# Minibinder edits against the AbiEii toxin

Target, the nucleotidyltransferase toxin AbiEii of a type IV toxin-antitoxin system from Enterobacterales: MAVDGFEEAFGHTVSITMQAGEQIPFCSLPGLALLKLFAWRDRGMANGKDAVDLYKIINEYGQIENERAFENSAECDKRDWDVDRMGAFLLGKDIAMISTPDSIVELFKLDADALTDAIVRQTMTDNTDAIEERVLDFWTGLHSE

Starting minibinder, 63 residues: SPFILKDYDKDYEEAASIFERIAKELGLDVDIDFDELRKKKDTSLFFDALLQIQRAYLKKYGQ

The target site combined a hydrophobic strand surface (Ile16, Met18, Ile24, Phe26) with a helical region where Leu29, Leu32 and Ile57 lay among charged residues, including Lys36, Asp53, Lys56 and Glu60. The binder's first helix covered the strands, and its third helix reached across both surfaces.

All structures and binding outcomes here were computed rather than measured. Each candidate was compared with the parent sequence, meaning the best design up to that point.

## I22K

I22K was predicted to weaken binding. In the binder's first helix, Ile22 had nestled among target Ile16, Met18, Ile24 and Phe26. The lysine candidate could not be placed reliably, plausibly because burying a charge in this nonpolar patch is costly.

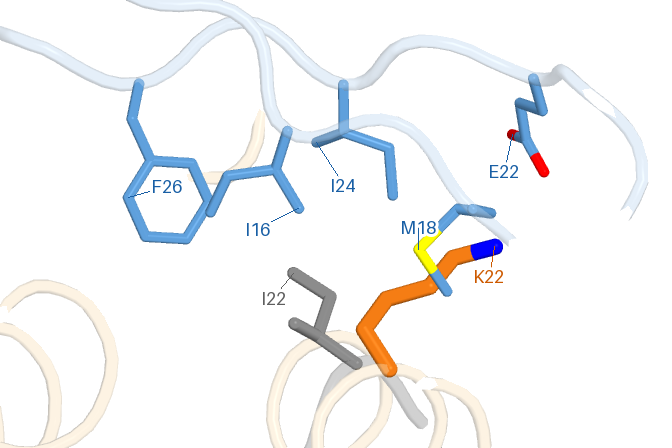
I22K, with the old side chain in gray, the new one in orange and target Ile16, Met18, Glu22, Ile24 and Phe26 in blue. Throughout, dashed lines are the polar contacts of just the one model drawn; a bond that most other predictions lack is treated as absent in the text.

## R21A

R21A left predicted binding about the same and was not kept. The first-helix arginine had rested on target Met18 and formed a salt bridge with target Glu22, whereas alanine only grazed Met18. The bridge apparently added little.

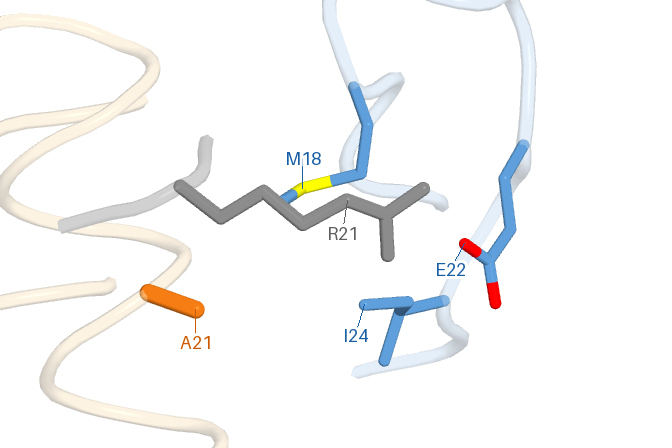
R21A beside target Met18, Glu22 and Ile24.

## D7N

D7N made no appreciable difference in silico, so the parent sequence stayed. Neither aspartate nor asparagine at this binder loop position was in sustained contact with the target.

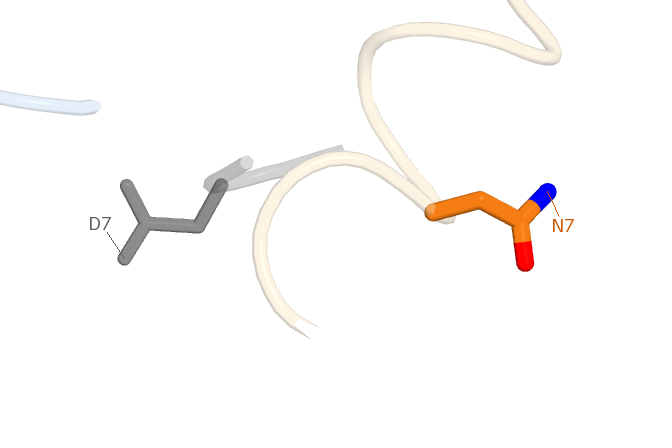
D7N, with the old binder laid onto the new pose.

## E25D and L51D

Together, E25D and L51D were predicted to impair binding. Binder Glu25 had lain against target Met18 and Gln19, with a backbone hydrogen bond to the latter, while binder Leu51 had brushed target Leu29, Lys56 and Glu60. The candidate had no dependable binding arrangement. Shortening residue 25 or bringing an acid near Glu60 could each have contributed.

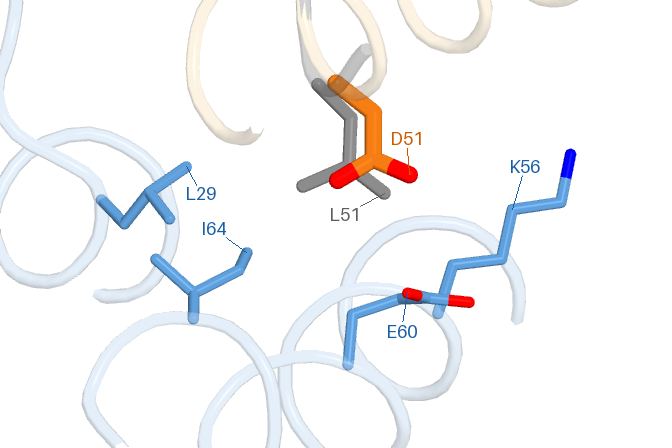
L51D near target Leu29, Lys56, Glu60 and Ile64.

## E25L and F47K

The candidate carrying E25L and F47K underperformed in silico. Binder Phe47, in the third helix, had contacted target Leu32, Lys36, Asp53, Lys56 and Ile57, and binder Glu25 had met target Met18 and Gln19. The new complex was too uncertain to assign contacts. The introduced lysine may have been repelled by the target's lysines, but neither edit was tested alone.

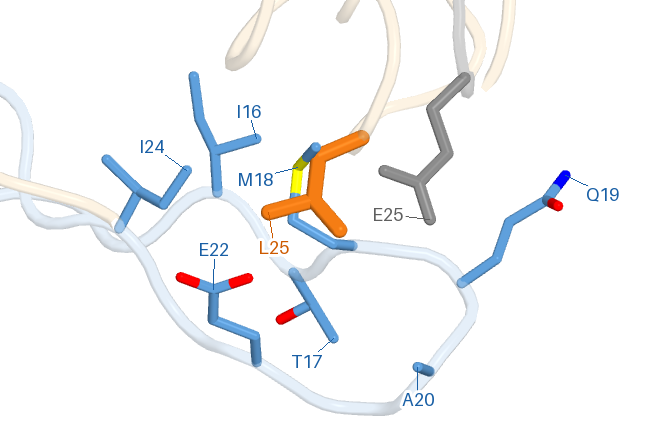
E25L near target Ile16, Met18, Gln19 and Glu22.

## Y57W

Y57W was neutral for predicted binding and was not carried forward. The third-helix tyrosine had touched target Ile16 and hydrogen-bonded to the backbone of target Thr17. In a shifted pose, tryptophan lost that bond but covered target Val14 as well as Ile16, perhaps an even trade.

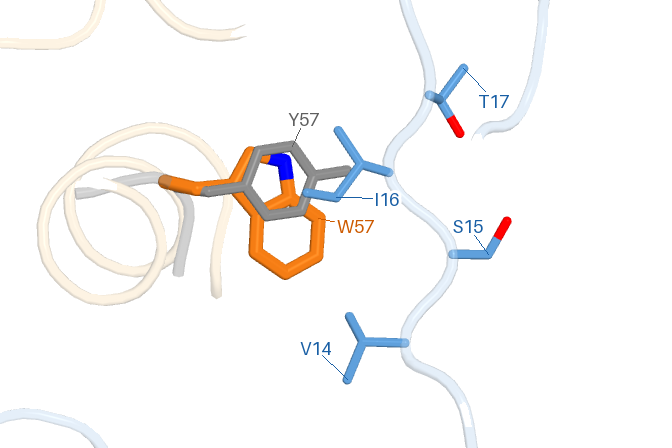
Y57W alongside target Val14, Ser15, Ile16 and Thr17.

## F47N

F47N produced a large predicted gain and entered the parent sequence. Asparagine kept the ring's contacts with target Lys36 and Asp53 and added a hydrogen bond to the Asp53 backbone. The binder also moved: its Ser44 now hydrogen-bonded to Asp53, and its Phe3 reached target Pro25 and Phe26. A small, neutral, polar side chain seemed to suit these charged surroundings much better than a bulky ring.

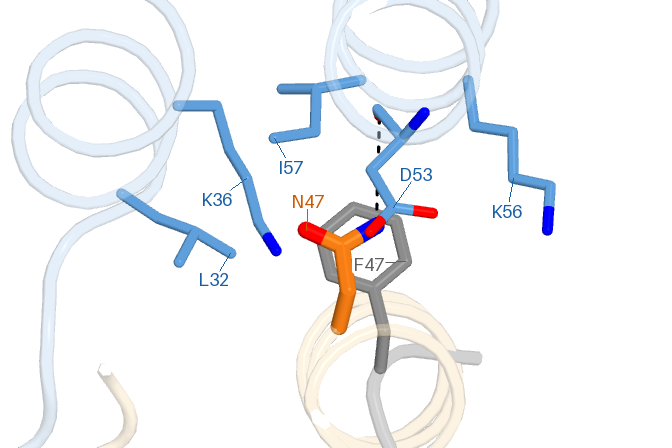
F47N among target Leu32, Lys36, Asp53, Lys56 and Ile57.

## D7N in the Asn47 background

This time, D7N was predicted to weaken binding. In the new parent sequence, binder Asp7 formed a salt bridge with target Arg43. Asparagine made no lasting contact, and binder Phe3 left target Pro25. The charge at position 7 appeared to matter once it had a partner.

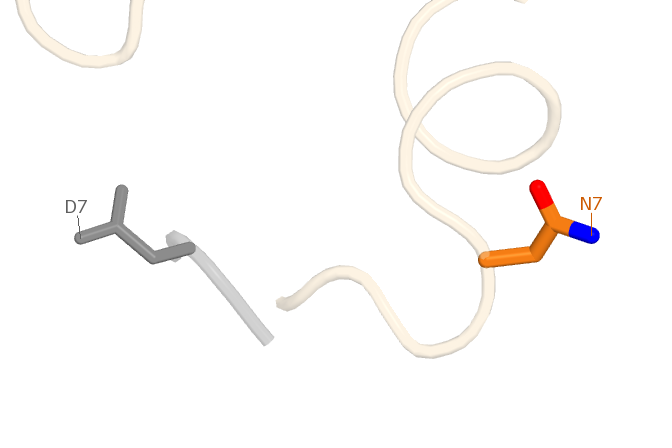
D7N in the Asn47 background, with the old binder laid onto the new pose.

## Q54Y and L58K

Combining Q54Y and L58K was predicted to improve binding, and both third-helix edits were kept. Tyrosine retained glutamine's contacts with target Phe26 and Leu29 and its hydrogen bond to the target's Cys27 backbone, while adding packing against target Val14, Cys27 and Ile64. Lysine, like the leucine before it, lay against Ile64. Binder Ile22 lost target Ile24, and binder Tyr57 lost its hydrogen bond. The ring's broader coverage may have helped, but the gain belonged to the pair.

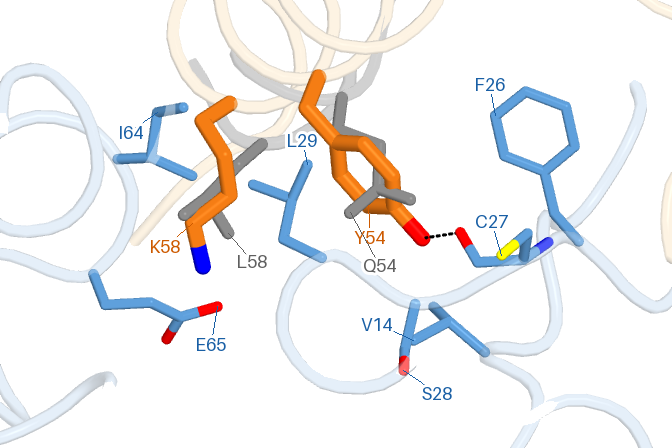
Q54Y and L58K with target Val14, Phe26, Cys27, Leu29, Ile64 and Glu65.

## S44K

S44K was expected to give a much weaker binder. Serine, near the start of the third helix, had hydrogen-bonded to target Asp53, which lysine hardly touched despite its opposite charge. Binder Asp42 also lost its salt bridge to target Lys49, and binder Asn47 parted from target Lys36. The long side chain probably fitted poorly here.

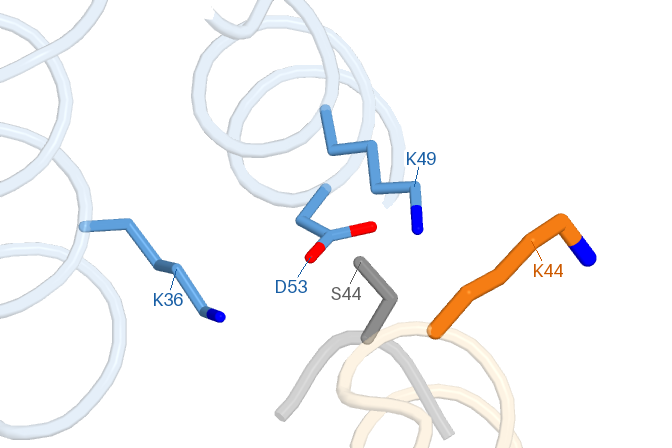
S44K near target Lys36, Lys49 and Asp53.

## N47F and L51H

A large predicted loss followed N47F with L51H. The binder shifted, and phenylalanine settled against target Phe6, Leu32, Leu35 and Lys36 without asparagine's backbone hydrogen bond. Histidine contacted target Leu32 and Ile57 and hydrogen-bonded to target Glu60, but gave up leucine's packing against target Leu29 and Lys56. Binder Asp42, Ser44 and Asp48 all lost polar links, for which new hydrophobic contacts elsewhere apparently could not compensate.

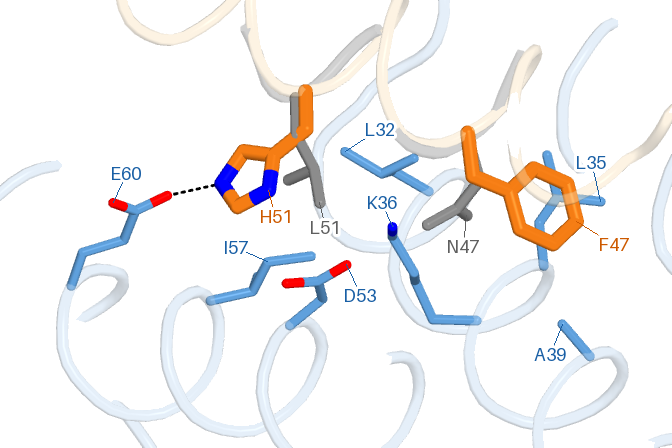
N47F and L51H with target Leu32, Leu35, Lys36, Asp53, Ile57 and Glu60.

## N47F

On its own, N47F was predicted to impair binding severely. The ring touched target Lys36, Asp53, Lys56 and Ile57 but could not supply the hydrogen bond to the Asp53 backbone. Binder Leu50 lost target Leu29, and binder Leu51 lost target Ile57 and Glu60, suggesting that the extra bulk also disturbed packing further along the helix.

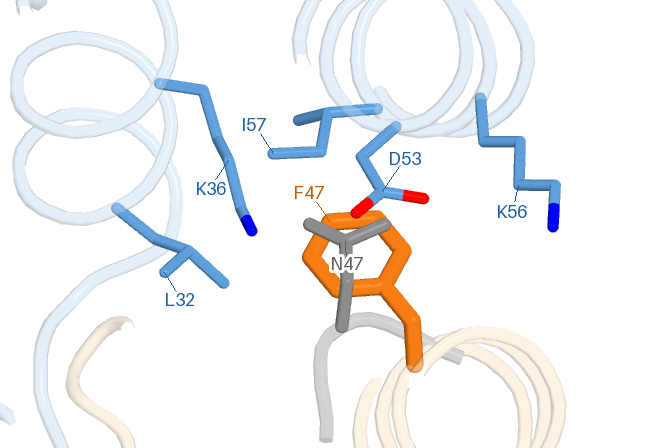
N47F among target Leu32, Lys36, Asp53, Lys56 and Ile57.

## S44E

S44E underperformed by a wide margin in silico. Glutamate only skimmed target Lys49 and Asp53, serine's hydrogen bond disappeared, and binder Asn47 again left target Lys36. Since both charges fared poorly here, side-chain length and the missing bond were likelier causes than repulsion alone.

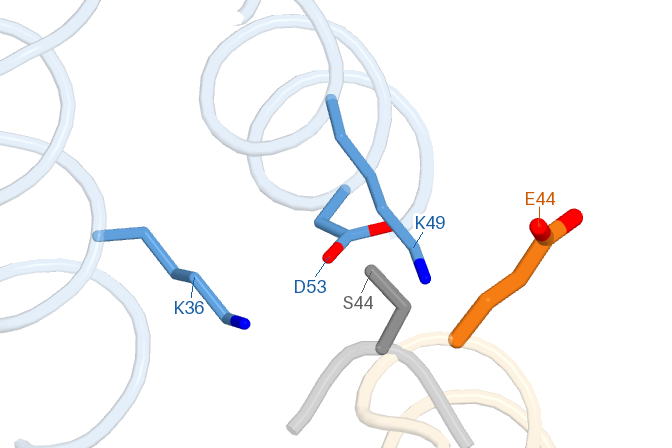
S44E near target Lys36, Lys49 and Asp53.

## D48E

D48E brought a predicted loss. The third-helix aspartate had formed a salt bridge with target Lys56 while sitting near the like charge of target Asp53. Glutamate kept the bridge and also lay against Lys56, so the contacts did not explain the result.

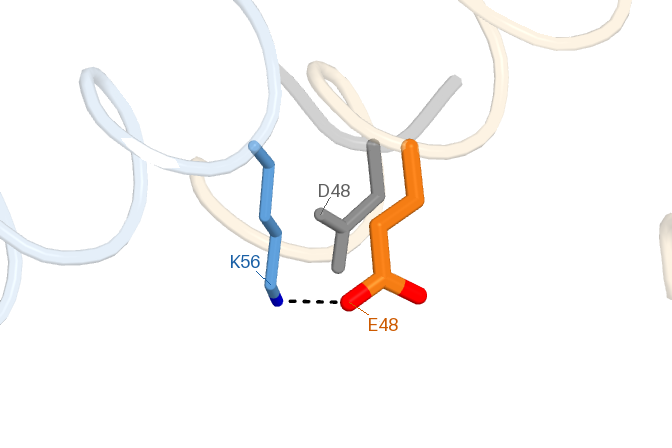
D48E beside target Lys56.

## T43D

T43D was predicted to strengthen binding and joined the parent sequence. At the start of the third helix, threonine had made only glancing contact with target Lys36, Arg43 and Asp53. Aspartate formed a salt bridge with Arg43, the likely source of the gain. A negative charge also generally suits the amino end of a helix.

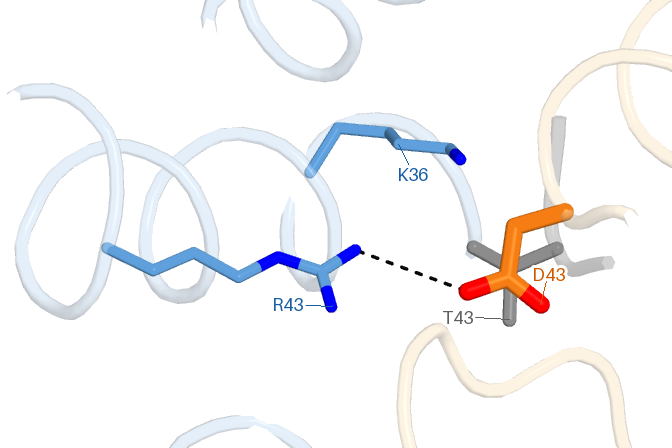
T43D with target Lys36 and Arg43.

## F3Y

The F3Y candidate roughly matched the parent sequence in silico and was not adopted. By now, this binder loop phenylalanine only brushed target Phe10, and tyrosine made similarly faint contact with target Cys27.

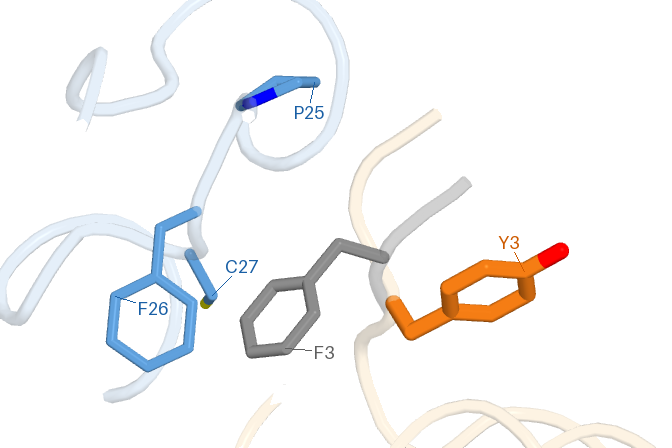
F3Y near target Pro25, Phe26 and Cys27.

## S1Q and F3I

With S1Q and F3I, the candidate was expected to be a weaker binder. Both original loop residues had lightly touched target Phe10. Glutamine instead grazed target Phe6 and Leu35, isoleucine found no consistent partner, and binder Glu25 regained its backbone hydrogen bond to target Gln19. These changes offered no clear explanation.

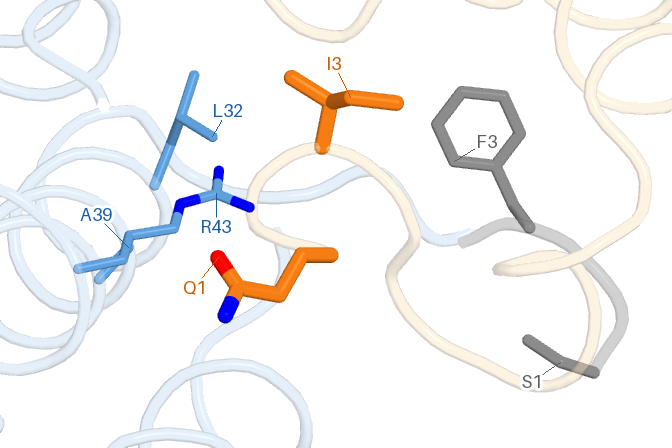
S1Q and F3I with target Leu32, Ala39 and Arg43.

## L51K

L51K was predicted to impair binding. The third-helix leucine had fitted among target Leu29, Lys56, Ile57 and Glu60. Lysine added a salt bridge to Glu60 but lost Leu29, while binder Asn47, Leu50 and Tyr54 lost packing against target Ile57, Leu29 and Phe26, respectively. That packing seemed to be worth more than the bridge and the hydrogen bonds gained elsewhere.

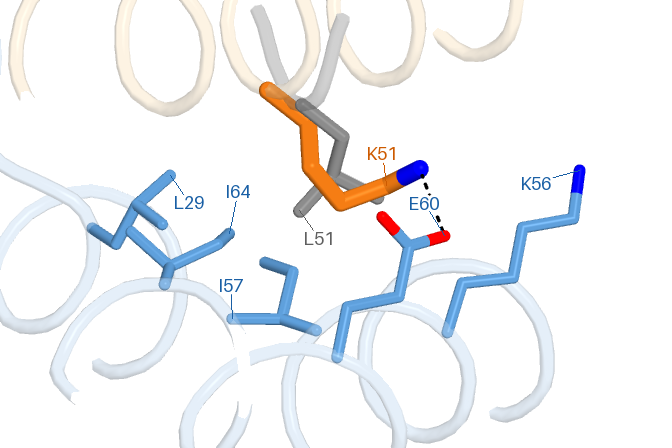
L51K among target Leu29, Lys56, Ile57, Glu60 and Ile64.

## I22K and Y54L

Pairing I22K with Y54L led to a large predicted loss. In a shifted pose, lysine kept none of isoleucine's contacts with target Ile16, Met18 and Phe26. Leucine retained target Leu29 and Ile64 but lost target Val14, Phe26 and the Cys27 backbone bond. Binder Arg21 also came away from target Met18 and Glu22. Both helices appeared to loosen their hold on the strands, though each edit's share was unresolved.

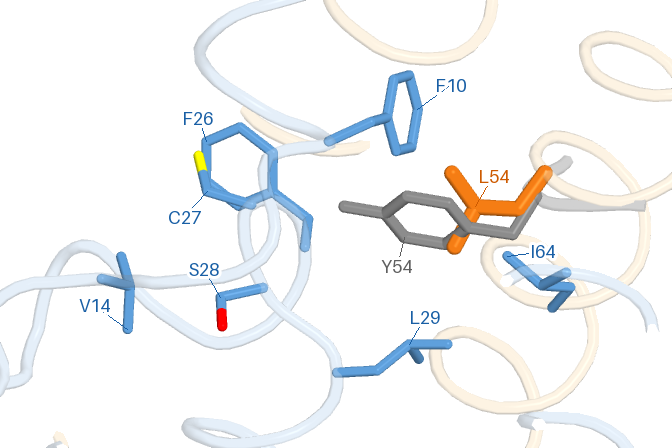
Y54L with target Val14, Phe26, Cys27, Leu29 and Ile64.

## F47N, Q54Y, L58K and T43D together

The best design carried these four edits and far outperformed the starting minibinder in silico, with a confidently predicted interface.

Final sequence: SPFILKDYDKDYEEAASIFERIAKELGLDVDIDFDELRKKKDDSLFNDALLQIYRAYKKKYGQ

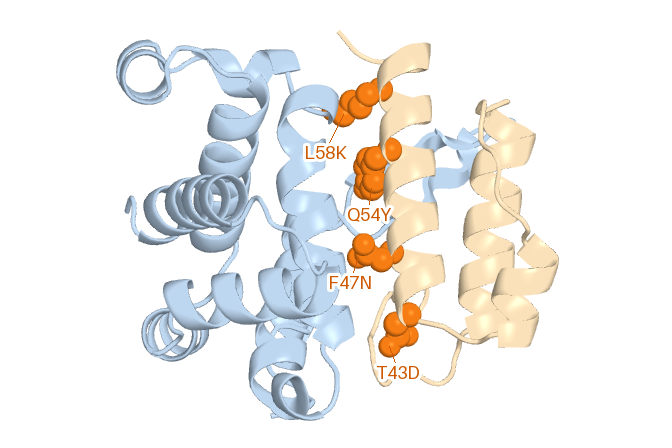
The final complex, with the target in pale blue, the binder in pale orange and the side chains changed by T43D, F47N, Q54Y and L58K as orange spheres.

## What the predictions favored

At the target's strands and adjoining Leu29, the predictions favored nonpolar cover. Binder Ile22 lay over target Ile16, Met18 and Phe26, and leucine at binder position 51 outperformed lysine. Binder Phe19, Leu50 and Ile53 also covered target Phe26, though they were never varied. Binder Tyr54 and Lys58 were favored as a pair, the tyrosine combining broad packing with a bond to the target's Cys27 backbone, and the lysine bridging to target Glu65 in the final model.

Around target Asp53, the strongest preference was for small, neutral hydrogen-bonding side chains, namely binder Ser44 and Asn47. Flanking them, binder Asp42, Asp43 and Asp48 paired with target Lys49, Arg43 and Lys56, respectively.

The predictions argued against lysine at binder positions 22 and 51, long charged side chains at 44, phenylalanine at 47 and glutamate at 48, and against neutralizing binder Asp7 where it reached target Arg43.